Substitutions in a nanobody directed at a Bacillales helix-turn-helix protein

The target is an HTH cro/C1-type domain-containing protein from Bacillales, possibly represented here by a single domain.

Target sequence: MEANVLAQRIRAFRKLKGHTQQELADILGISVAVLGSVERGTRRPEGKLLNTIAKALNIEVSELSPE

Starting nanobody (VHH) sequence: EVQLLESGGGLVQAGDSLRLSCAASGRLDIGEIMGWFRQAPGKEREFVAAINEVIDTTYYADSVKGRFTISRDNAKNTVYLQMNSLKPEDTAIYYCAAARIRNSDNALSVSGVKYWGQGTQVTVSS

In silico complex, binder last:
């Protein structure tokens, strides 16, 4: 999965769930700058962080990274 | 809207254990986590414990660290506070709370609490 496609899906699901970047960053325990870089595709979330993002959004990780 | 219902309070002797439960009636918004506050007679309401199960992190006031344990059952939308080695100074009304994590130094504060339970009395006699 290319980082740009993953980044776009994370942003899309966050917006679909009605959350700001700050709100999601707060529950993930990361800075809004870090989440922003993930959503812009300049930082690829490692598997643990990716799973945590999916959990925070209440979706399956396969919805972010279907392969 | 979320309603919080506490249970498990009571009268015990010093050294005893109690387990408090708090069931939430709805789903919290993202960025909101559950925890416990307490208010002793004549004192202000103070933070006790909170859990962010998304990142598997627990938070405790220094006065209870090592004695109290917070946990969550996501299937039942319920948090628990296991209170061991209780002391008379733990006597208080214990309030379940749902509050917003605000920043990187996130201790839950009274001002950040969105939902309060009715409270459950814990009394520890010597």
């Amino acid at each position: 999965m290319e980082a740009n496609v993953l980044a776009q899906r994370i942003r899309a699901f966050r917006k679909l769930k009605g959350h700001t970047q700050q709100e999601l960053a707060d529950i993930l325990g990361i800075s809004v700058a870090v989440l922003g870089s993930v959503e812009r595709g300049t930082r690829r979330p490692e598997g643990k962080l990716l799973n945590t993002i999916a959990k925070a959004l209440n979706i399956e990780v396969s919805e972010l990274s279907p392969e | 809207e979320v309603q919080l219902l506490e249970s498990g309070g009571g009268l015990v002797q010093a050294g005893d254990s109690l387990r408090l439960s708090c069931a939430a009636s709805g789903r919290l918004d993202i960025g909101e986590i559950m925890g416990w506050f307490r208010q002793a007679p004549g004192k202000e309401r103070e933070f006790v414990a909170a859990i962010n199960e998304v990142i598997d992190t627990t938070y405790y006031a220094d006065s209870v660290k090592g004695r109290f344990t917070i946990s969550r059952d996501n299937a039942k939308n319920t948090v628990y506070l296991q209170m061991n080695s209780l002391k008379p100074e733990d006597t208080a009304i214990y309030y379940c709370a749902a509050a917003r994590i605000r920043n990187s130094d996130n201790a839950l504060s009274v001002s950040g609490v969105k939902y309060w339970g009715q409270g459950t009395q814990v009394t520890v006699s010597s």

The target site considered here comprises Glu23, Leu24, Asp26, Ile27, Leu28, Thr52, Lys55 and Ala56 in helices, and His19, Gly29, Ile30 and Asn58 in loops. Numbering is sequential along each chain and follows no antibody scheme. All structures and binding changes below are computational predictions, not observations.

Each design adds substitutions to the working design, the best binder so far. Initially this is the starting nanobody, which has no reliable placement on the target.

For arginine in place of Glu53 (CDR2), with tyrosine in place of Arg100 and phenylalanine in place of Arg102 (CDR3), the model expects binding to fall. CDR2 undergoes a charge reversal and CDR3 trades two positive charges for aromatic rings, but the placement remains too uncertain to suggest a cause.

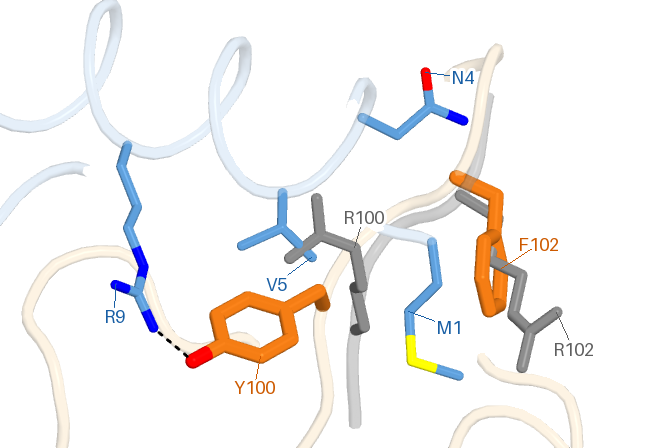
Tyr100 and Phe102 (orange) replace arginines (gray) near target Met1, Asn4, Val5 and Arg9 (blue), with the old binder overlaid on the new pose. In every panel, a dashed line is a polar contact in that particular model; a bond that most other predictions lack is treated as absent in the text.

What phenylalanine in place of Gly31 (CDR1) and histidine in place of Arg100 produce is weaker predicted binding. A flexible position gains bulk and CDR3 loses charge, again without a dependable complex to interpret.

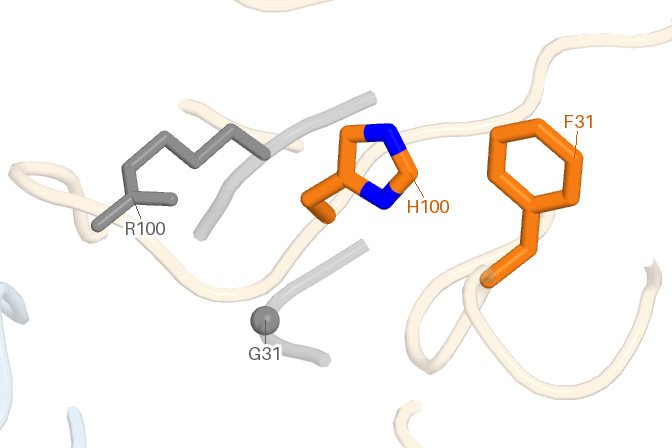
His100 and Phe31 replace arginine and glycine, with the old binder overlaid on the new pose and no target residue nearby.

Judged against the working design, phenylalanine in place of Ile33 (CDR1), with valine in place of Ile55 and glutamate in place of Asp56 (CDR2), confers diminished binding in the model. These substitutions alter size while preserving hydrophobicity or charge, and no contacts can be assigned.

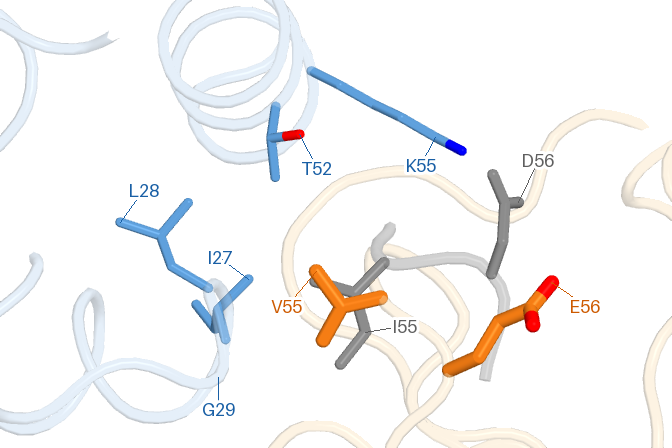
Val55 and Glu56 replace isoleucine and aspartate near target Ile27, Leu28 and Lys55.

For proline in place of Asp29 (CDR1), isoleucine in place of Val54 (CDR2) and proline in place of Ile55, binding is expected to drop. Proline restricts the backbone and removes its amide hydrogen, although the unsettled pose cannot show whether that matters here.

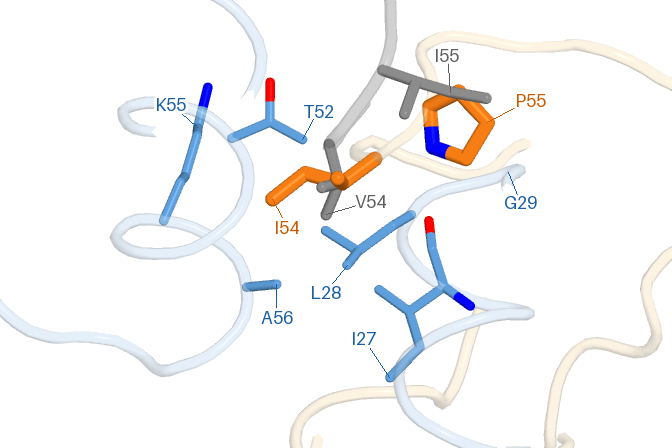
Ile54 and Pro55 replace valine and isoleucine near target Ile27, Leu28, Lys55 and Ala56.

Phenylalanine in place of Gly31, tyrosine in place of Asp56 and glycine in place of Ile101 (CDR3) produce weaker computed binding. Two added rings and a potentially more mobile CDR3 leave the binder without a defined position.

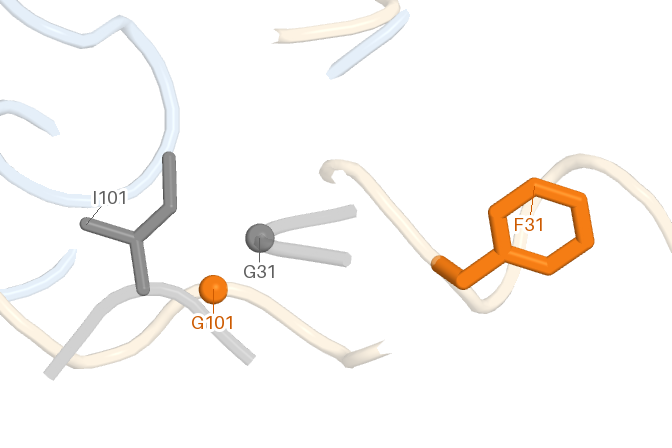
Gly101 and Phe31 replace isoleucine and glycine, with the old binder overlaid on the new pose and no target residue nearby.

Relative to the working design, isoleucine in place of Asn52 (CDR2), aspartate in place of Glu53 and lysine in place of Ile101 confer poorer predicted binding. CDR2 loses a polar amide and CDR3 gains a charge, but no trustworthy interface emerges.

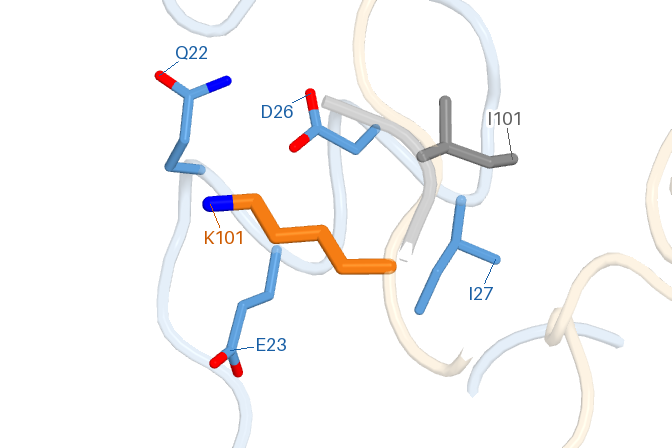
Lys101 replaces isoleucine near target Gln22, Glu23, Asp26 and Ile27.

For leucine in place of Arg27 (CDR1) and glutamine in place of Glu53, the model expects binding to decline. Removing these two charges does not settle the pose, and the starting nanobody remains the working design.

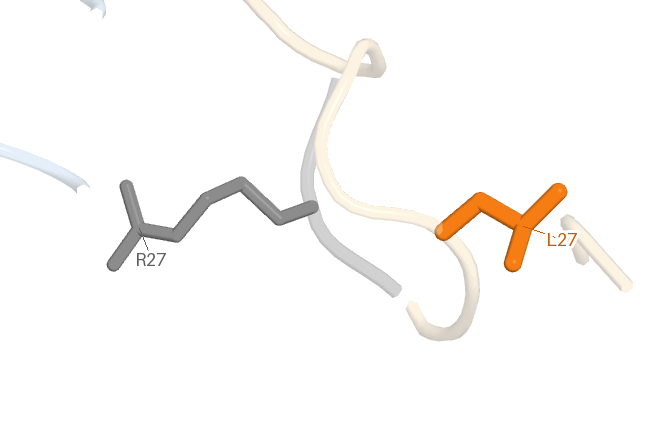
Leu27 replaces arginine, with the old binder overlaid on the new pose and no target residue nearby.

What isoleucine in place of Val54 and serine in place of Asn106 (CDR3) produce is tighter predicted binding. The binder now adopts a credible pose, with Ile54 resting against target Ile27, Lys55 and Ala56. Isoleucine is one carbon larger than valine and plausibly fills this surface better, since even lysine offers a nonpolar stem. Ser106 makes no persistent contact, though an indirect contribution is possible. The earlier design containing Ile54 also carries two prolines, which may mask any benefit there. Ile54 and Ser106 are carried forward.

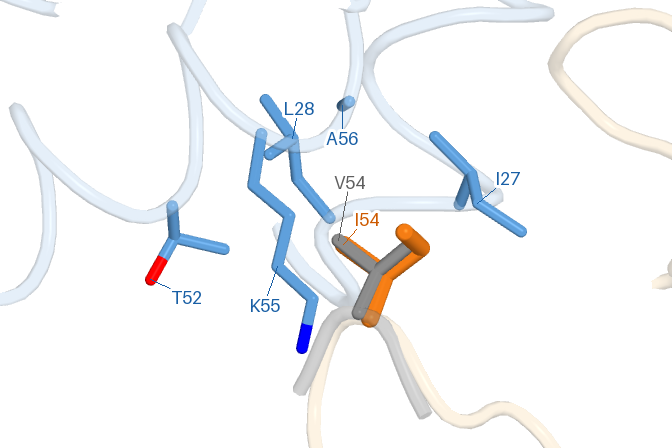
Ile54 replaces valine near target Ile27, Lys55 and Ala56.

Judged against this working design, histidine in place of Glu53, tryptophan in place of Ile101 and serine in place of Ala107 (CDR3) confer improved modelled binding. Position 53 keeps its hydrogen bond to target Lys55, made through the binder backbone. Trp101 only grazes target Asp26, whereas isoleucine lies against both Asp26 and Ile27, and position 107 has no lasting contact in either form. The gain may arise at binder Asn103, which acquires a backbone hydrogen bond to target Asp26 and settles against Asp26 and Gly29. All three substitutions are retained.

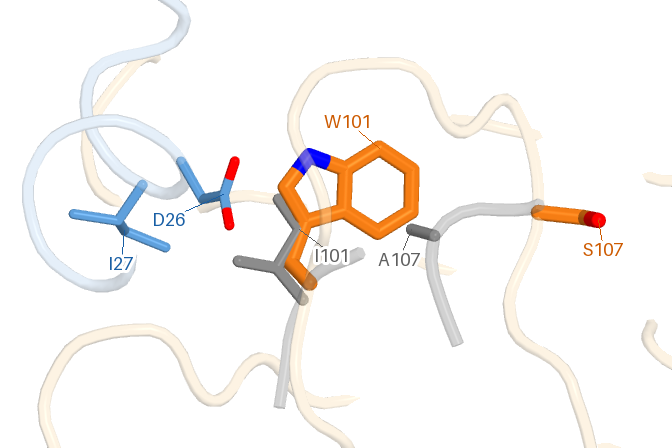
Trp101 and Ser107 replace isoleucine and alanine, shown with target Asp26 and Ile27.

For isoleucine in place of Asn52, glutamine in place of His53 and arginine in place of Asn103, the model expects binding to fall sharply. The defined pose is lost. In the working design, Asn52 and Asn103 hydrogen-bond to the target backbone at Ile27 and Ile30, respectively. Isoleucine's side chain cannot form such a bond, and arginine may be too long to stand in for a small amide, but their effects are not separated.

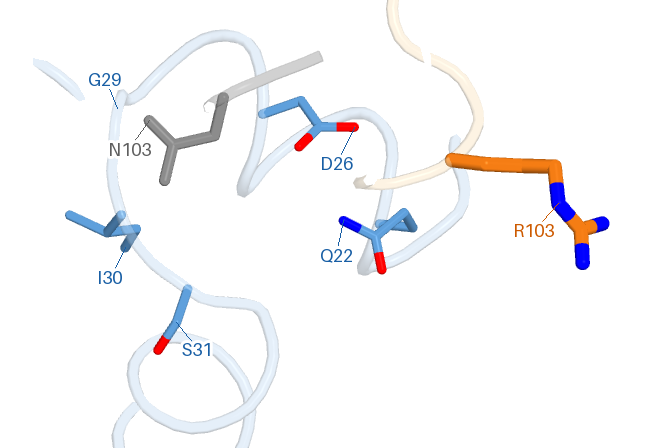
Arg103 replaces asparagine near target Asp26, Gly29 and Ile30, with the variant overlaid on the earlier pose.

Methionine in place of Ile54 and lysine in place of Ile55 produce much weaker predicted binding. The two isoleucines cover a largely nonpolar patch, with Ile55 lying on target Leu28, and the variant can no longer be placed reliably. Exchanging branched side chains for flexible ones, and bringing a charge toward leucine, probably suits this patch poorly.

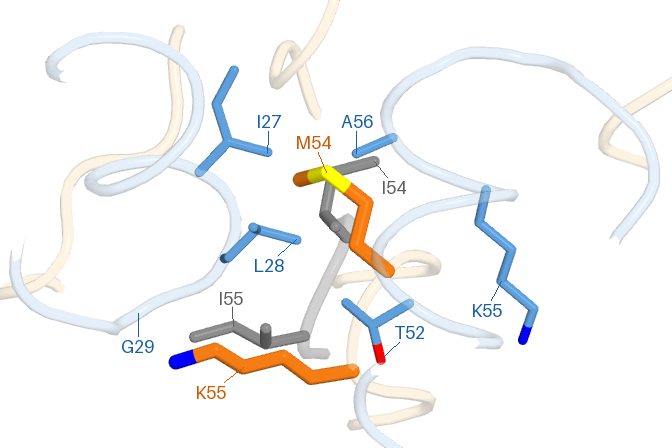
Met54 and Lys55 replace the binder's isoleucines near target Ile27, Leu28 and Ala56.

Compared with the working design, leucine in place of Ile55 and leucine in place of Arg100 confer greatly diminished computed binding. The pose again becomes uncertain. Arg100 forms a salt bridge with target Asp26 that leucine cannot reproduce, and altered branching at position 55 may also disturb the fit on target Leu28.

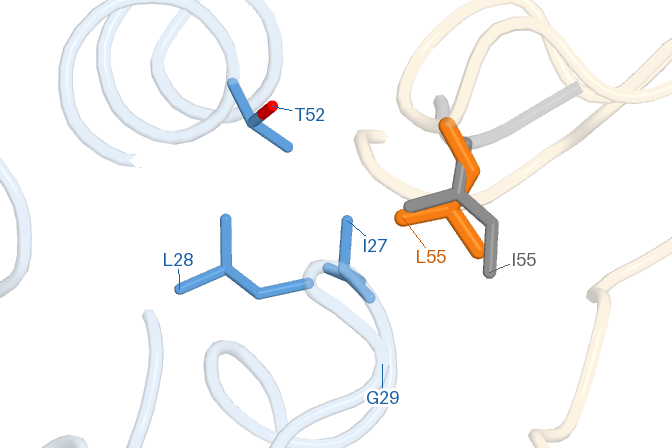
Leu55 replaces isoleucine near target Ile27, Leu28, Gly29 and Thr52.

For serine in place of Asn52, alanine in place of Ile54 and tyrosine in place of Arg100, binding is expected to drop steeply. No dependable pose remains. Serine may be too short to reach the backbone of target Ile27, alanine offers little packing surface, and tyrosine lacks the charge to pair with target Asp26. Any of these could contribute.

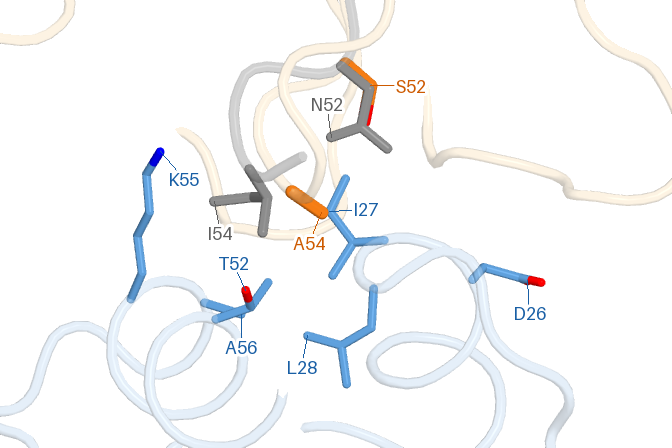
Ala54 and Ser52 replace isoleucine and asparagine near target Ile27, Lys55 and Ala56, with the variant overlaid on the earlier pose.

What valine in place of Ile54, isoleucine in place of Trp101 and asparagine in place of Ser106 produce is weaker modelled binding. All three restore starting residues, and the complex stays defined. Val54 still meets target Ile27 and Ala56 but loses both packing and a backbone hydrogen bond with target Lys55, while binder Asn52 stops packing against target Ile27. Ile101 regains its contacts with target Asp26 and Ile27, apparently without compensating. This supports, but does not isolate, a benefit from isoleucine at position 54.

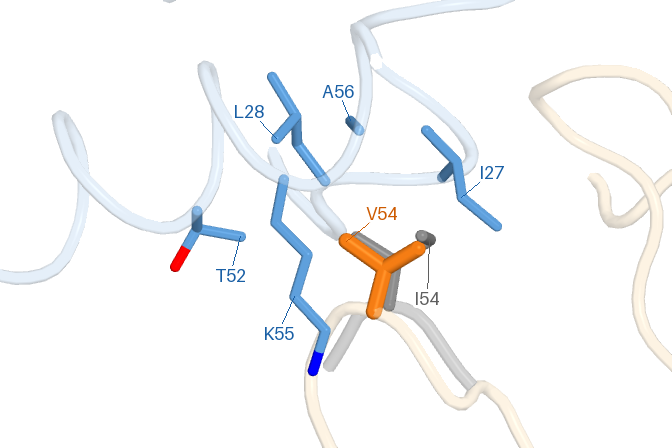
Val54 replaces isoleucine near target Ile27, Lys55 and Ala56.

Judged against the working design, histidine in place of Glu32 (CDR1) and arginine in place of Thr57 (CDR2) confer improved predicted binding. Neither original residue engages the target consistently, nor does Arg57, and His32 merely brushes target Ile27. Elsewhere, binder Arg27 gains a hydrogen bond to target Asn58, while binder Asp56 loses its salt bridge to target Lys55. A less negative binder might suit target Glu23 and Asp26, but the contacts give no clear explanation. Both substitutions are kept.

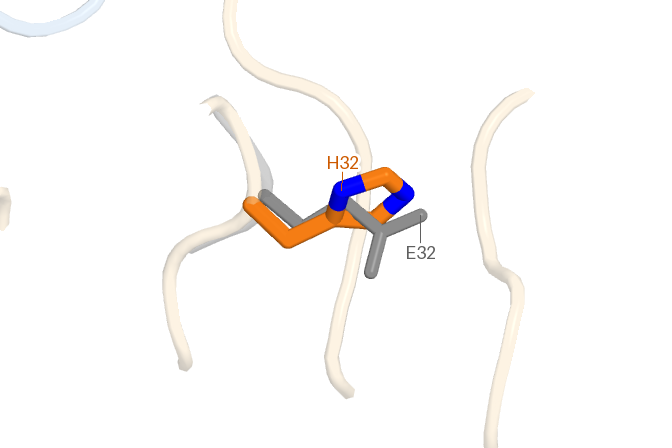
His32 replaces glutamate, with no target residue close enough to be drawn.

For phenylalanine in place of Ile55 and threonine in place of Arg102, the model expects a large fall in binding. The binder loses its defined placement. Arg102 only skims target Asp26, so a poor fit of the bulky ring where isoleucine meets target Leu28 seems the likelier cause, although a change in CDR3 shape is also possible.

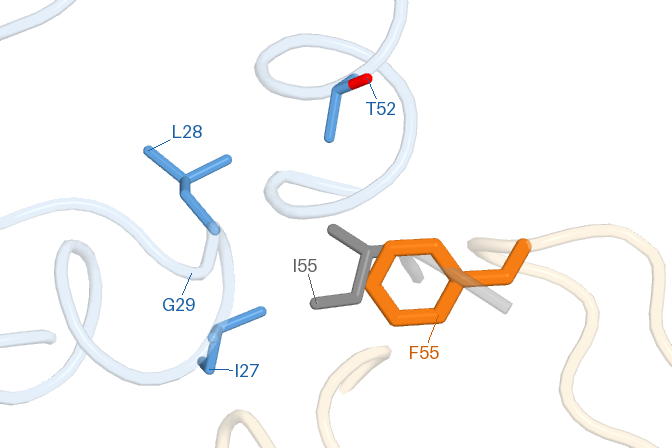
Phe55 replaces isoleucine near target Ile27, Leu28, Gly29 and Thr52.

Proline in place of Asp29, alanine in place of Gly31 and leucine in place of Ala99 (CDR3) produce tighter computed binding. Ala31 packs against target Glu23, where glycine makes only marginal contact with Glu23 and Ile27. Pro29 gives up a faint contact with target His19, and position 99 has no stable contact before or after. Proline and alanine may stiffen CDR1 in a useful shape. Binder Trp101 also gains a hydrogen bond to the backbone of target Asp26. Meanwhile, binder Arg27 and Asn103 lose their hydrogen bonds to target Asn58 and Asp26, respectively, and Asn52 loses its packing on target Ile27. No single substitution can be credited, and all three are carried forward.

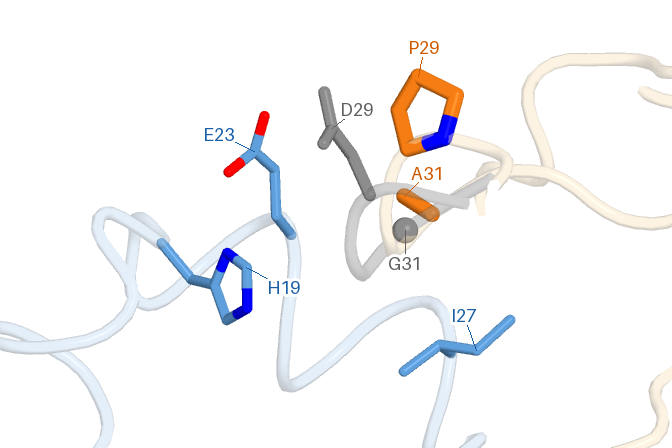
Ala31 and Pro29 replace glycine and aspartate near target His19, Glu23 and Ile27.

Relative to the working design, leucine in place of binder Ile30 (CDR1) and methionine in place of Asn103 confer reduced predicted binding. Leu30 meets the same target residues as isoleucine: His19, Glu23, Leu24 and Ile27. Met103 keeps the contact with target Gly29 and extends to target Ile30, and binder Asn52 again packs against target Ile27. The added contacts do not account for the decline, and the substitutions are discarded.

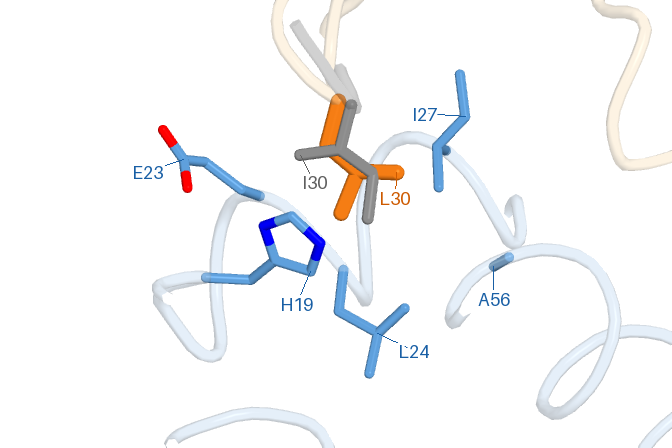
Binder Leu30 replaces isoleucine near target His19, Glu23, Leu24 and Ile27.

The best design overall therefore carries Pro29, Ala31, His32, His53, Ile54, Arg57, Leu99, Trp101, Ser106 and Ser107. It is predicted to bind far better than the starting nanobody, and its interface is modelled with moderate confidence.

Final sequence: EVQLLESGGGLVQAGDSLRLSCAASGRLPIAHIMGWFRQAPGKEREFVAAINHIIDRTYYADSVKGRFTISRDNAKNTVYLQMNSLKPEDTAIYYCAALRWRNSDSSLSVSGVKYWGQGTQVTVSS

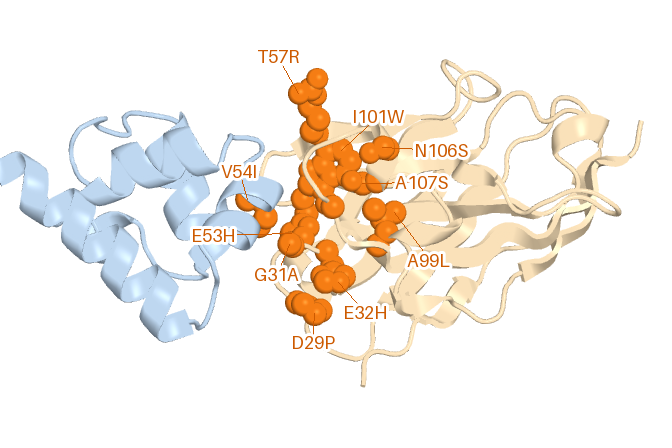
The final complex shows the target in pale blue and the binder in pale orange, with side chains that differ from the start as orange spheres.

For this target, the predictions favor branched aliphatic side chains at the center of the interface: binder Ile30 against target His19, Glu23, Leu24 and Ile27, Ile54 against target Ile27, Lys55 and Ala56, and Ile55 against target Leu28. The smaller Ala31 and Asn103 lie on target Glu23 and Gly29, respectively. Polar contacts complete the site. Binder Asn52 and Trp101 hydrogen-bond to the target backbone at Ile27 and Asp26, and the backbone of His53 bonds to target Lys55. Binder Arg100 supplies a positive partner for target Asp26, and Asp56, whose salt bridge is present again in the final complex, a negative one for target Lys55.

The predictions disfavor designs that shorten binder Ile54, replace Ile55 even with another hydrophobic residue, remove the charge of Arg100, or give up the amides of Asn52 and Asn103. Because every design combines substitutions, these preferences are inferences from recurring patterns and modelled contacts.